Editing an antibody Fv against a DUF5615 protein

The target was a DUF5615 domain-containing protein from Bacteroidota, or possibly one domain of it: MKVLLDENIDIRFRNAFDNTGHEVFTVRYMGWNGIKNGQLLRLMQQEAFDVLIAVDKNLPYQQNADTLPVSVLILDVRKNVLTQLQLFVPLILERLANDLPKEMATLRIA

The starting antibody Fv was: VH: EVQLVQSGPELKKPGASVKVSCKASGYIFDFYIINWVRQAPGQGLEWMGWIRSFDSEFTYADDFKGRFVFSLDTSVSTAYLQISSLKAEDTAVYYCERRPAHFNWGQGTLVTVSS VL: DIQVTQSPSSLSASVGDRVTITCITSTDTFAMFNWYQQKPGKVPKLLISGSKSLQPGVPSRFSGSGSGTDFTLTISSLQPEDVATYYCLQLYDELLTFGQGTKVEIK

Computed backbone of the complex, before any changes:
């Protein structure tokens, strides 16, 4: 899948997806820093991205749509730091191995 | 399809100014970075800087701060590079490029500066 | 500024040879790294984005690899139409840096 890591995810997190078969890009690489989420998703669709990975739990409340242009995975991290983000890698990869509906989903570690 | 069409070649004398245009089509102009890249005859590629419209962000490489000015006209989806006080060493092909690049380079504009 | 060292500056190889071009950066670029091809008298063309993503229409004999600071462009079987100068670009820093270029020729 073609994956975008949201602006506030530690850029080092991209390296966790090396050799997974997925194309993983950052907002910084795309030059899309500061673009609001609604417009960001449209740009992602235009560039044929499959999914946005984000950490902001309030993102779903900022979107007013039943169907999104791309899938969105929200990581329910305790702290937005690399070591906590890395714990989600197996769960992210499991979701990317299956069809993703074009909607927001929150990922949690029990 | 994404296209970047640049203005034609320019022949200038030292001390003059030039304005190179780069007209874009096939995408949402405001939200993509336009890079400017220089290539002097027989030399490699040099990144000059970038500009983007929606938040008025830009960056110039150190060697291009001063006489080089990027601008945009979003009403016609066009980026501009203006070079003032031209020197012979400014002789080069100047490219515009959309970031991230997918075959989205302009065709280049040769600027020749000679006495 | 991130330093980028591209090697070799030029090479000569026979048709069918495996060709390898290397770029080394002064710091990790987190796959924010591109490869470009410039044929004589032509505009540069993006071959590989994000260190290893092959662009549409680019022959499968081209591949990109690398981790950390070492990045490699490989042509598995050199063809006559691959005569060009190849450049890498780091896009991690605010200030972007091209490699110096590698001129590839046929023996």
């Amino acid at each position: 899948m073609k994956v975008l890591l949201d602006e506030n995810i530690d850029i080092r997190f991209r390296n966790a997806f090396d050799n997974t078969g997925h194309e993983v890009f950052t907002v910084r690489y795309m030059g899309w820093n500061g673009i609001k989420n609604g417009q960001l998703l449209r740009l992602m669709q235009q560039e044929a991205f499959d999914v946005l990975i984000a950490v902001d739990k309030n993102l779903p409340y900022q979107q007013n749509a039943d169907t999104l242009p791309v899938s969105v995975l929200i990581l329910d991290v305790r702290k937005n730091v690399l070591t906590q983000l890395q714990l989600f890698v197996p769960l992210i990869l499991e979701r990317l191995a299956n069809d993703l509906p074009k909607e927001m989903a929150t990922l949690r570690i029990a | 399809e994404v296209q970047l069409v640049q203005s034609g070649p320019e022949l200038k004398k030292p001390g003059a100014s030039v304005k190179v245009s780069c007209k874009a089509s096939g995408y949402i102009f405001d939200f993509y970075i336009i890079n400017w890249v220089r290539q002097a005859p027989g030399q490699g590629l040099e990144w000059m800087g970038w500009i983007r419209s929606f938040d008025s962000e830009f960056t110039y490489a150190d060697d291009f701060k001063g006489r080089f000015v990027f601008s945009l006209d979003t009403s016609v989806s066009t980026a501009y590079l203006q070079i003032s006080s031209l020197k012979a060493e400014d002789t080069a092909v100047y490219y515009c490029e959309r970031r991230p690049a997918h075959f989205n380079w302009g065709q280049g504009t040769l600027v020749t500066v000679s006495s | 500024d991130i330093q980028v060292t591209q090697s070799p500056s030029s090479l000569s190889a026979s048709v069918g040879d495996r060709v390898t071009i290397t770029c080394i950066t002064s710091t990790d670029t987190f796959a924010m790294f591109n490869w470009y091809q410039q044929k004589p008298g032509k505009v540069p063309k993006l071959l590989i984005s994000g260190s290893k993503s092959l662009q549409p229409g680019v022959p499968s004999r081209f591949s990109g690899s690398g981790s950390g600071t070492d990045f490699t462009l490989t042509i598995s079987s050199l063809q006559p139409e691959d005569v060009a100068t190849y450049y890498c670009l780091q896009l991690y820093d605010e200030l972007l840096t091209f490699g110096q270029g590698t001129k590839v020729e046929i023996k």

Binder residues are marked HC (heavy chain) or LC (light chain), and unmarked residues belong to the target. Numbering is sequential along each chain. All structures and binding outcomes were computed, and none was measured.

The site combined helical residues, including I11, R14, R28, Y29, L43 and E47, with strand residues K2, E23 and F25 and a loop from G31 to K36. The LC lay over I11, R14, R28 and Y29, while the HC reached across the loop to E47. Each trial edited the best design so far, called the template.

In trial 1, LC K52T increased predicted affinity. The lysine had sat near the like charge of R14, whereas threonine made no steady contact in this model. Relief of repulsion was the likely benefit, and the edit entered the template.

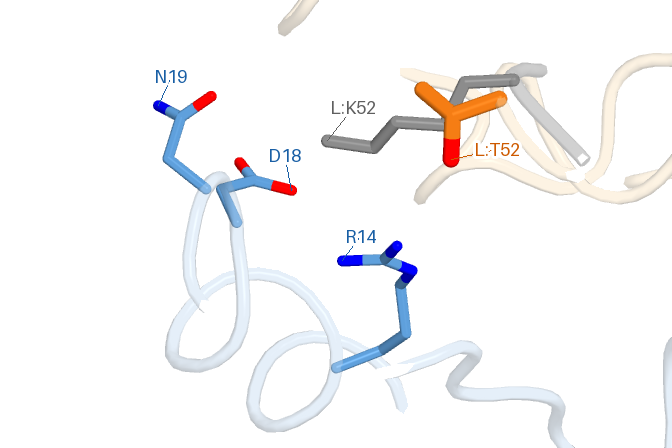
LC K52T near R14, D18 and N19, with the old side chain gray, the new one orange and target residues blue. Here and below, any dashes link polar atoms that lie close in one sampled model; some don't hold up in repeat predictions, and the text doesn't count them.

Trial 2 combined HC F31Y, HC F54Y and HC P100S, and the design was predicted to bind more tightly. HC Y31 still lay against I35, Q39 and L43 and added a hydrogen bond from its backbone to W32. HC Y54 kept I35 but left G34, and HC S100 made only glancing contacts where proline had met M30 and W32. No edit could be credited alone, and all three were carried forward.

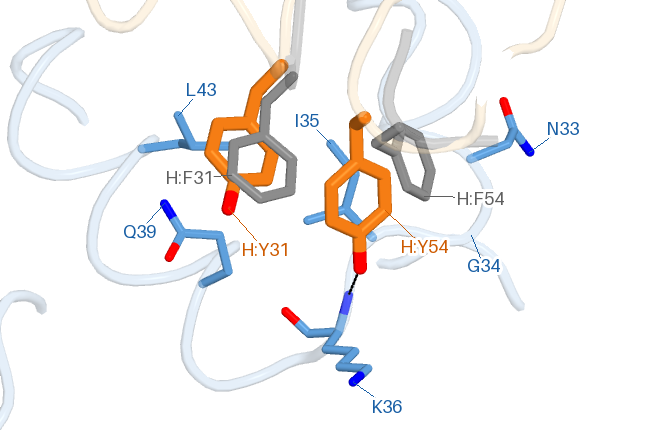
HC F31Y and HC F54Y beside the N33–K36 stretch, Q39 and L43.

LC F30G, in trial 3, left predicted affinity about the same. The ring had rested on I11 and R12, while glycine only grazed R12, so this contact apparently contributed little on balance. The template was retained.

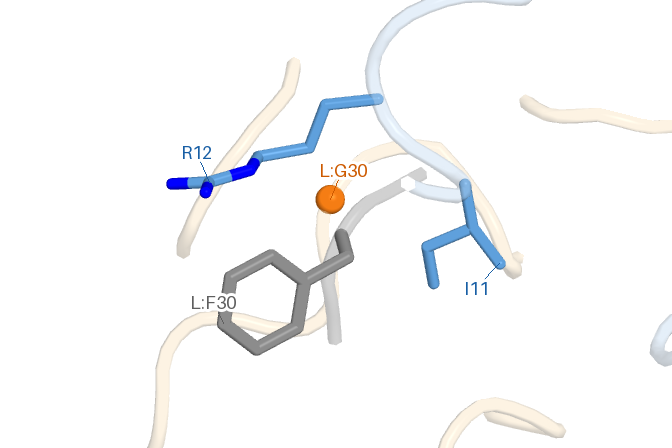
LC F30G with I11 and R12.

With HC I33R, HC A101T and LC L91I in trial 4, predicted affinity fell. HC R33 and LC I91 kept their predecessors' contacts with G31 and Y29, respectively. HC T101 reached beyond F25 and M30 to K2 and F49, but HC Y31 lost its bond to W32. The cause could not be assigned from this trial, and the set was discarded.

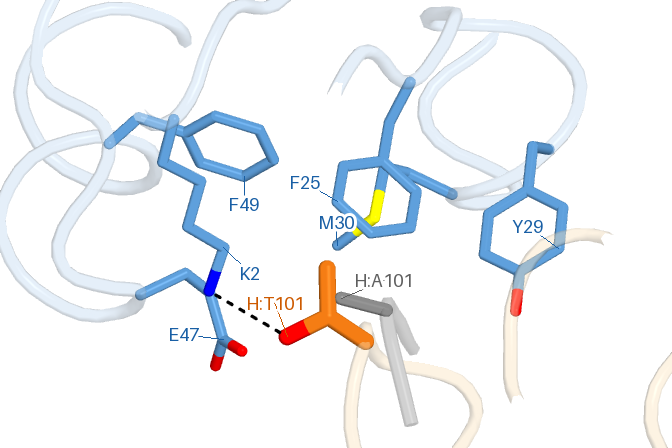
HC A101T among K2, F25, Y29, M30, E47 and F49.

Predicted affinity rose in trial 5 with HC Y32F. The ring stayed against W32 and E47, although removing its hydroxyl ended a hydrogen bond to E47. Since E47 already paired with HC R98, that bond may not have repaid the cost of taking the hydroxyl out of water. This design became the template.

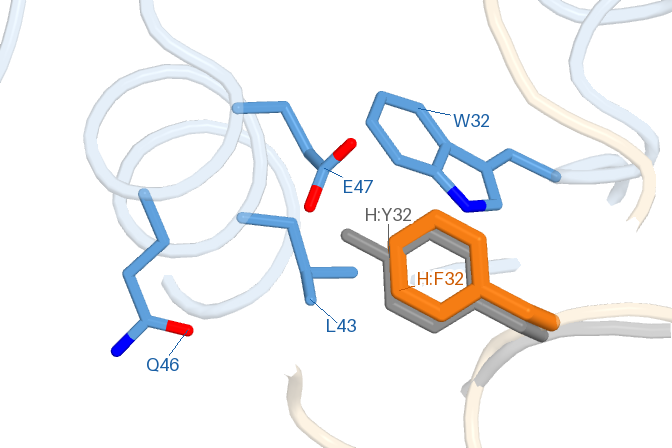
HC Y32F beside W32, L43, Q46 and E47.

Trial 6 introduced LC M32E, and predicted affinity decreased. Methionine had lain against I11, R28 and Y29. Glutamate kept only Y29 of these, forming instead a salt bridge with R14 and a hydrogen bond to T26, while LC Y92 also lost I11. The polar gains apparently did not make up for the lost nonpolar contact, and methionine was kept.

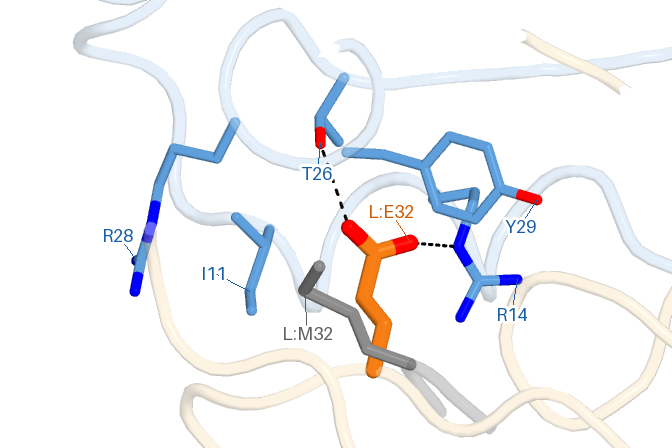
LC M32E among I11, R14, T26, R28 and Y29.

In trial 7, LC T29I made no appreciable difference to predicted affinity. Neither side chain touched the target consistently, and the edit was not adopted.

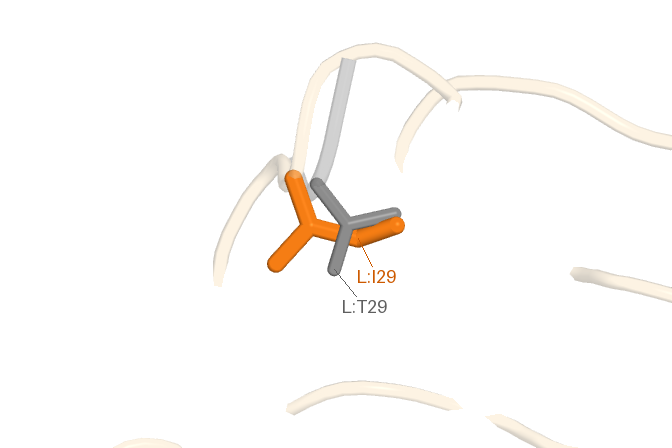
LC T29I, with no target residue close enough to be drawn.

Trial 8 tested HC A101T alone, and the design was predicted to bind more weakly. Threonine again kept F25 and M30, touched K2 and F49, and hydrogen-bonded to K2, while HC H102 lost its bond to E23. A branched, polar side chain may have fitted poorly in this largely hydrophobic spot, which could also account for trial 4. Alanine stayed.

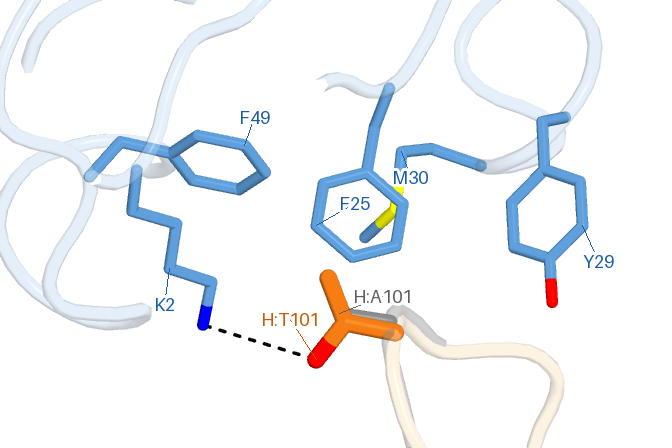
HC A101T with K2, F25, Y29, M30 and F49.

HC I28D, HC Y54F and HC R99Q together left predicted affinity essentially level in trial 9. Aspartate only brushed L43 and Q46, where isoleucine had rested, and HC F54 kept I35. Glutamine preserved the arginine's bond to the Y29 backbone but not its contacts with R28 and M30. The losses were either minor or offset, and the template stood.

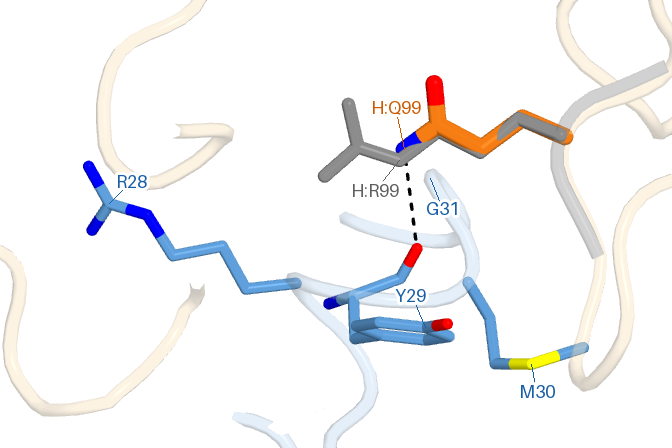
HC R99Q beside R28, Y29, M30 and G31.

Trial 10 joined HC A101T, LC M32E and LC S53I, and predicted affinity fell. HC T101 again reached K2 and F49, LC E32 paired with R14 at the expense of I11, R28 and Y29, and LC I53 exchanged serine's bond to R14 for contact with E23. The binder also shifted on the target. The first two edits had each lowered predicted affinity alone, so the third could not be blamed. None was kept.

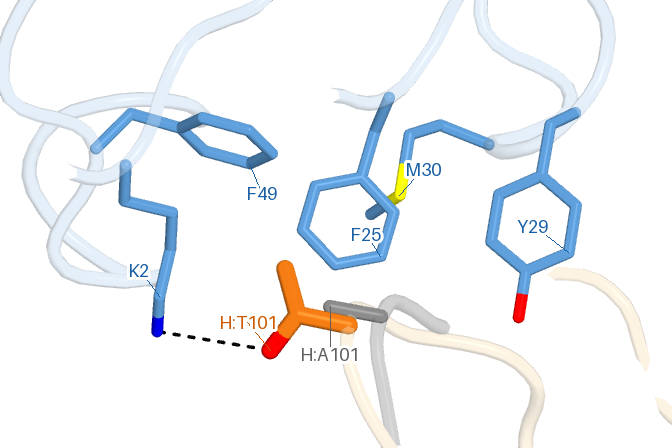
HC A101T shown against K2, F25, Y29, M30 and F49.

Predicted affinity held steady with HC H102R in trial 11. A hydrogen bond to E23 became a salt bridge, but the new positive charge also lay near K2. Attraction and repulsion plausibly cancelled, and histidine remained.

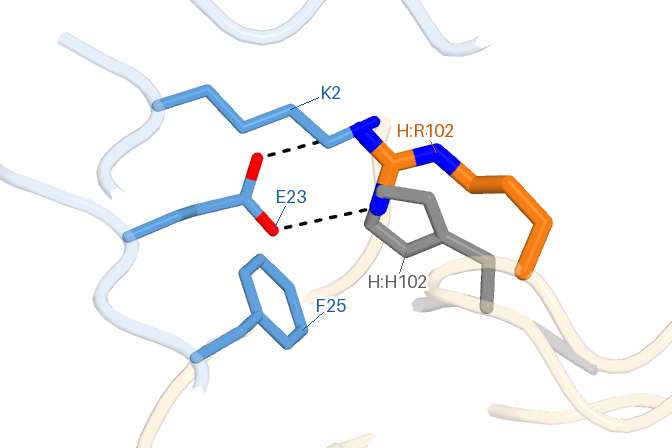
HC H102R near K2, E23 and F25.

Trial 12 isolated LC S53I, which was predicted to bind about as tightly as the template. Isoleucine gave up the bond to R14 and only skimmed E23 and V24. HC H102 lost its bond to E23, while HC F32 gained L43. Neither bond seemed essential, so the loss of the E23 bond was probably not enough to explain trial 8. The edit was set aside.

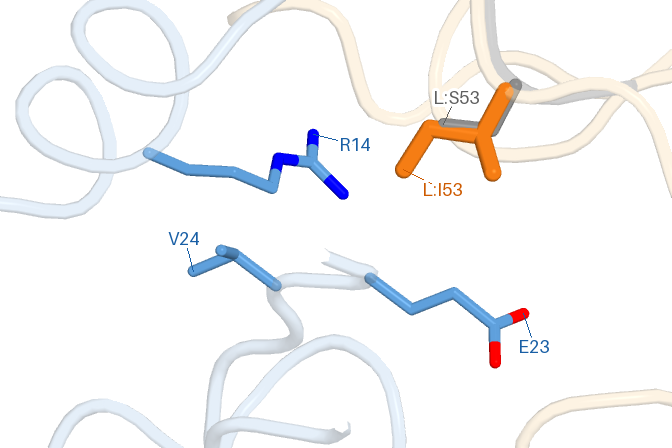
LC S53I with R14, E23 and V24.

In trial 13, HC I33R alone had little effect on predicted affinity. Arginine sat more closely against G31, and HC R52 gained a bond to the N33 backbone, but HC Y31 lost its bond to W32. This made the edit an unlikely sole cause of the decline in trial 4. The template was unchanged.

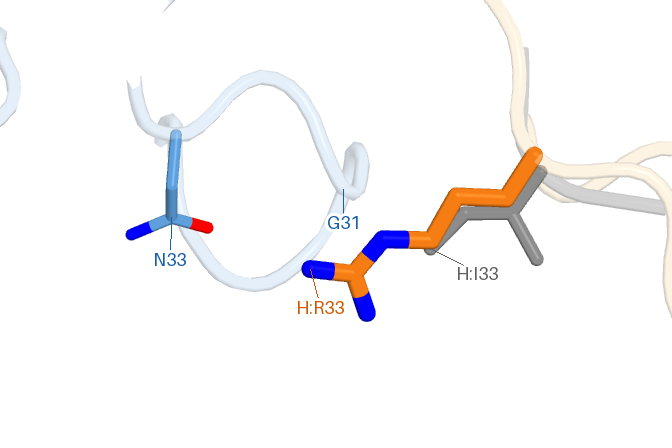
HC I33R beside G31 and N33.

Trial 14 brought together HC Y27K, HC F32L and LC F30L, and predicted affinity decreased. LC L30 kept I11 and R12, but HC L32 lost the ring's contacts with W32 and E47. HC K27 bonded to the Q46 backbone, and neighbouring residues also engaged Q46, while HC I28 lost L43 and Q46. Removal of the HC F32 ring was a plausible cause, though it was not isolated. The set was dropped.

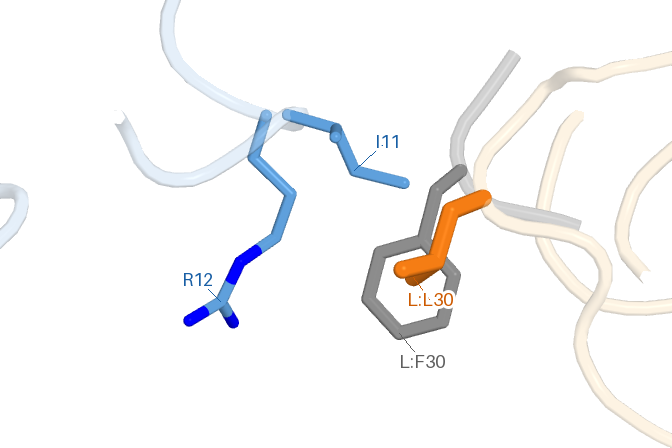
LC F30L with I11 and R12.

With HC R98A in trial 15, predicted affinity fell sharply. Alanine could not replace the salt bridge to E47 and made no steady contact. The binder shifted, HC I28 lost L43 and Q46, and HC Y31 lost its bond to W32, suggesting that the charge pair had anchored this side of the interface. Arginine was retained.

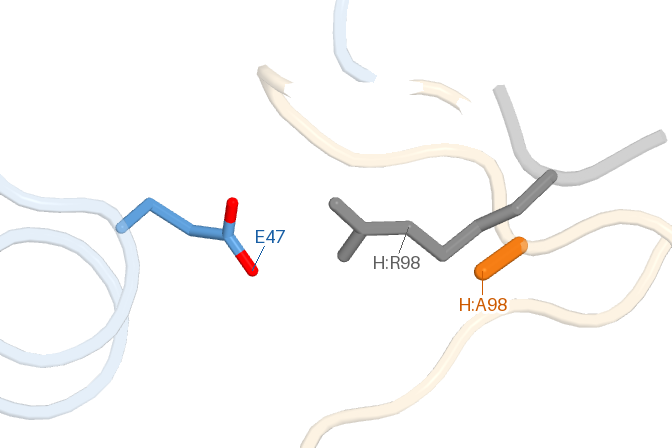
HC R98A opposite E47.

The best design overall came from trial 5 and carried LC K52T, HC F31Y, HC Y32F, HC F54Y and HC P100S. It was predicted to bind far more tightly than the start, with a confidently modelled interface in which LC T52 hydrogen-bonded to D18.

Its sequence was: VH: EVQLVQSGPELKKPGASVKVSCKASGYIFDYFIINWVRQAPGQGLEWMGWIRSYDSEFTYADDFKGRFVFSLDTSVSTAYLQISSLKAEDTAVYYCERRSAHFNWGQGTLVTVSS VL: DIQVTQSPSSLSASVGDRVTITCITSTDTFAMFNWYQQKPGKVPKLLISGSTSLQPGVPSRFSGSGSGTDFTLTISSLQPEDVATYYCLQLYDELLTFGQGTKVEIK

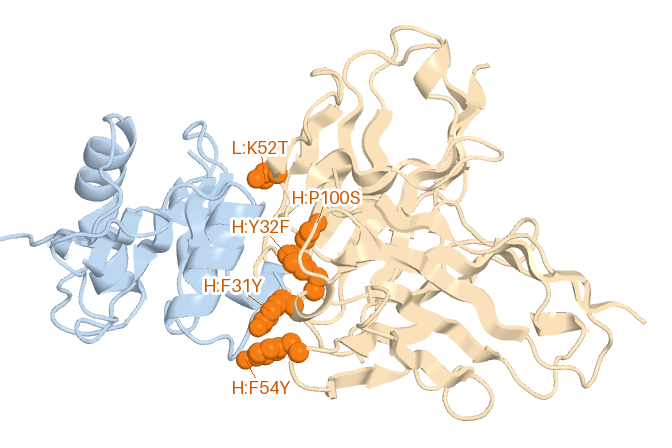
The whole final complex, with the target pale blue, the binder pale orange and side chains that differ from the start as orange spheres.

Above all, the predictions favored arginine at HC 98 to pair with E47. They also favored phenylalanine at HC 32 against W32, a small alanine at HC 101 against F25 and M30, nonpolar methionine at LC 32 against I11, R28 and Y29, and neutral threonine at LC 52 near R14. Tyrosines at HC 31 and HC 54 covered I35, though their benefit was seen only jointly with HC S100. LC 29, LC 30, LC 53, HC 33 and HC 102 tolerated the substitutions tried. The changes to avoid were breaking the E47 salt bridge, placing lysine beside R14, and introducing glutamate at LC 32 or threonine at HC 101, where added polar bonds came with lower predicted affinity.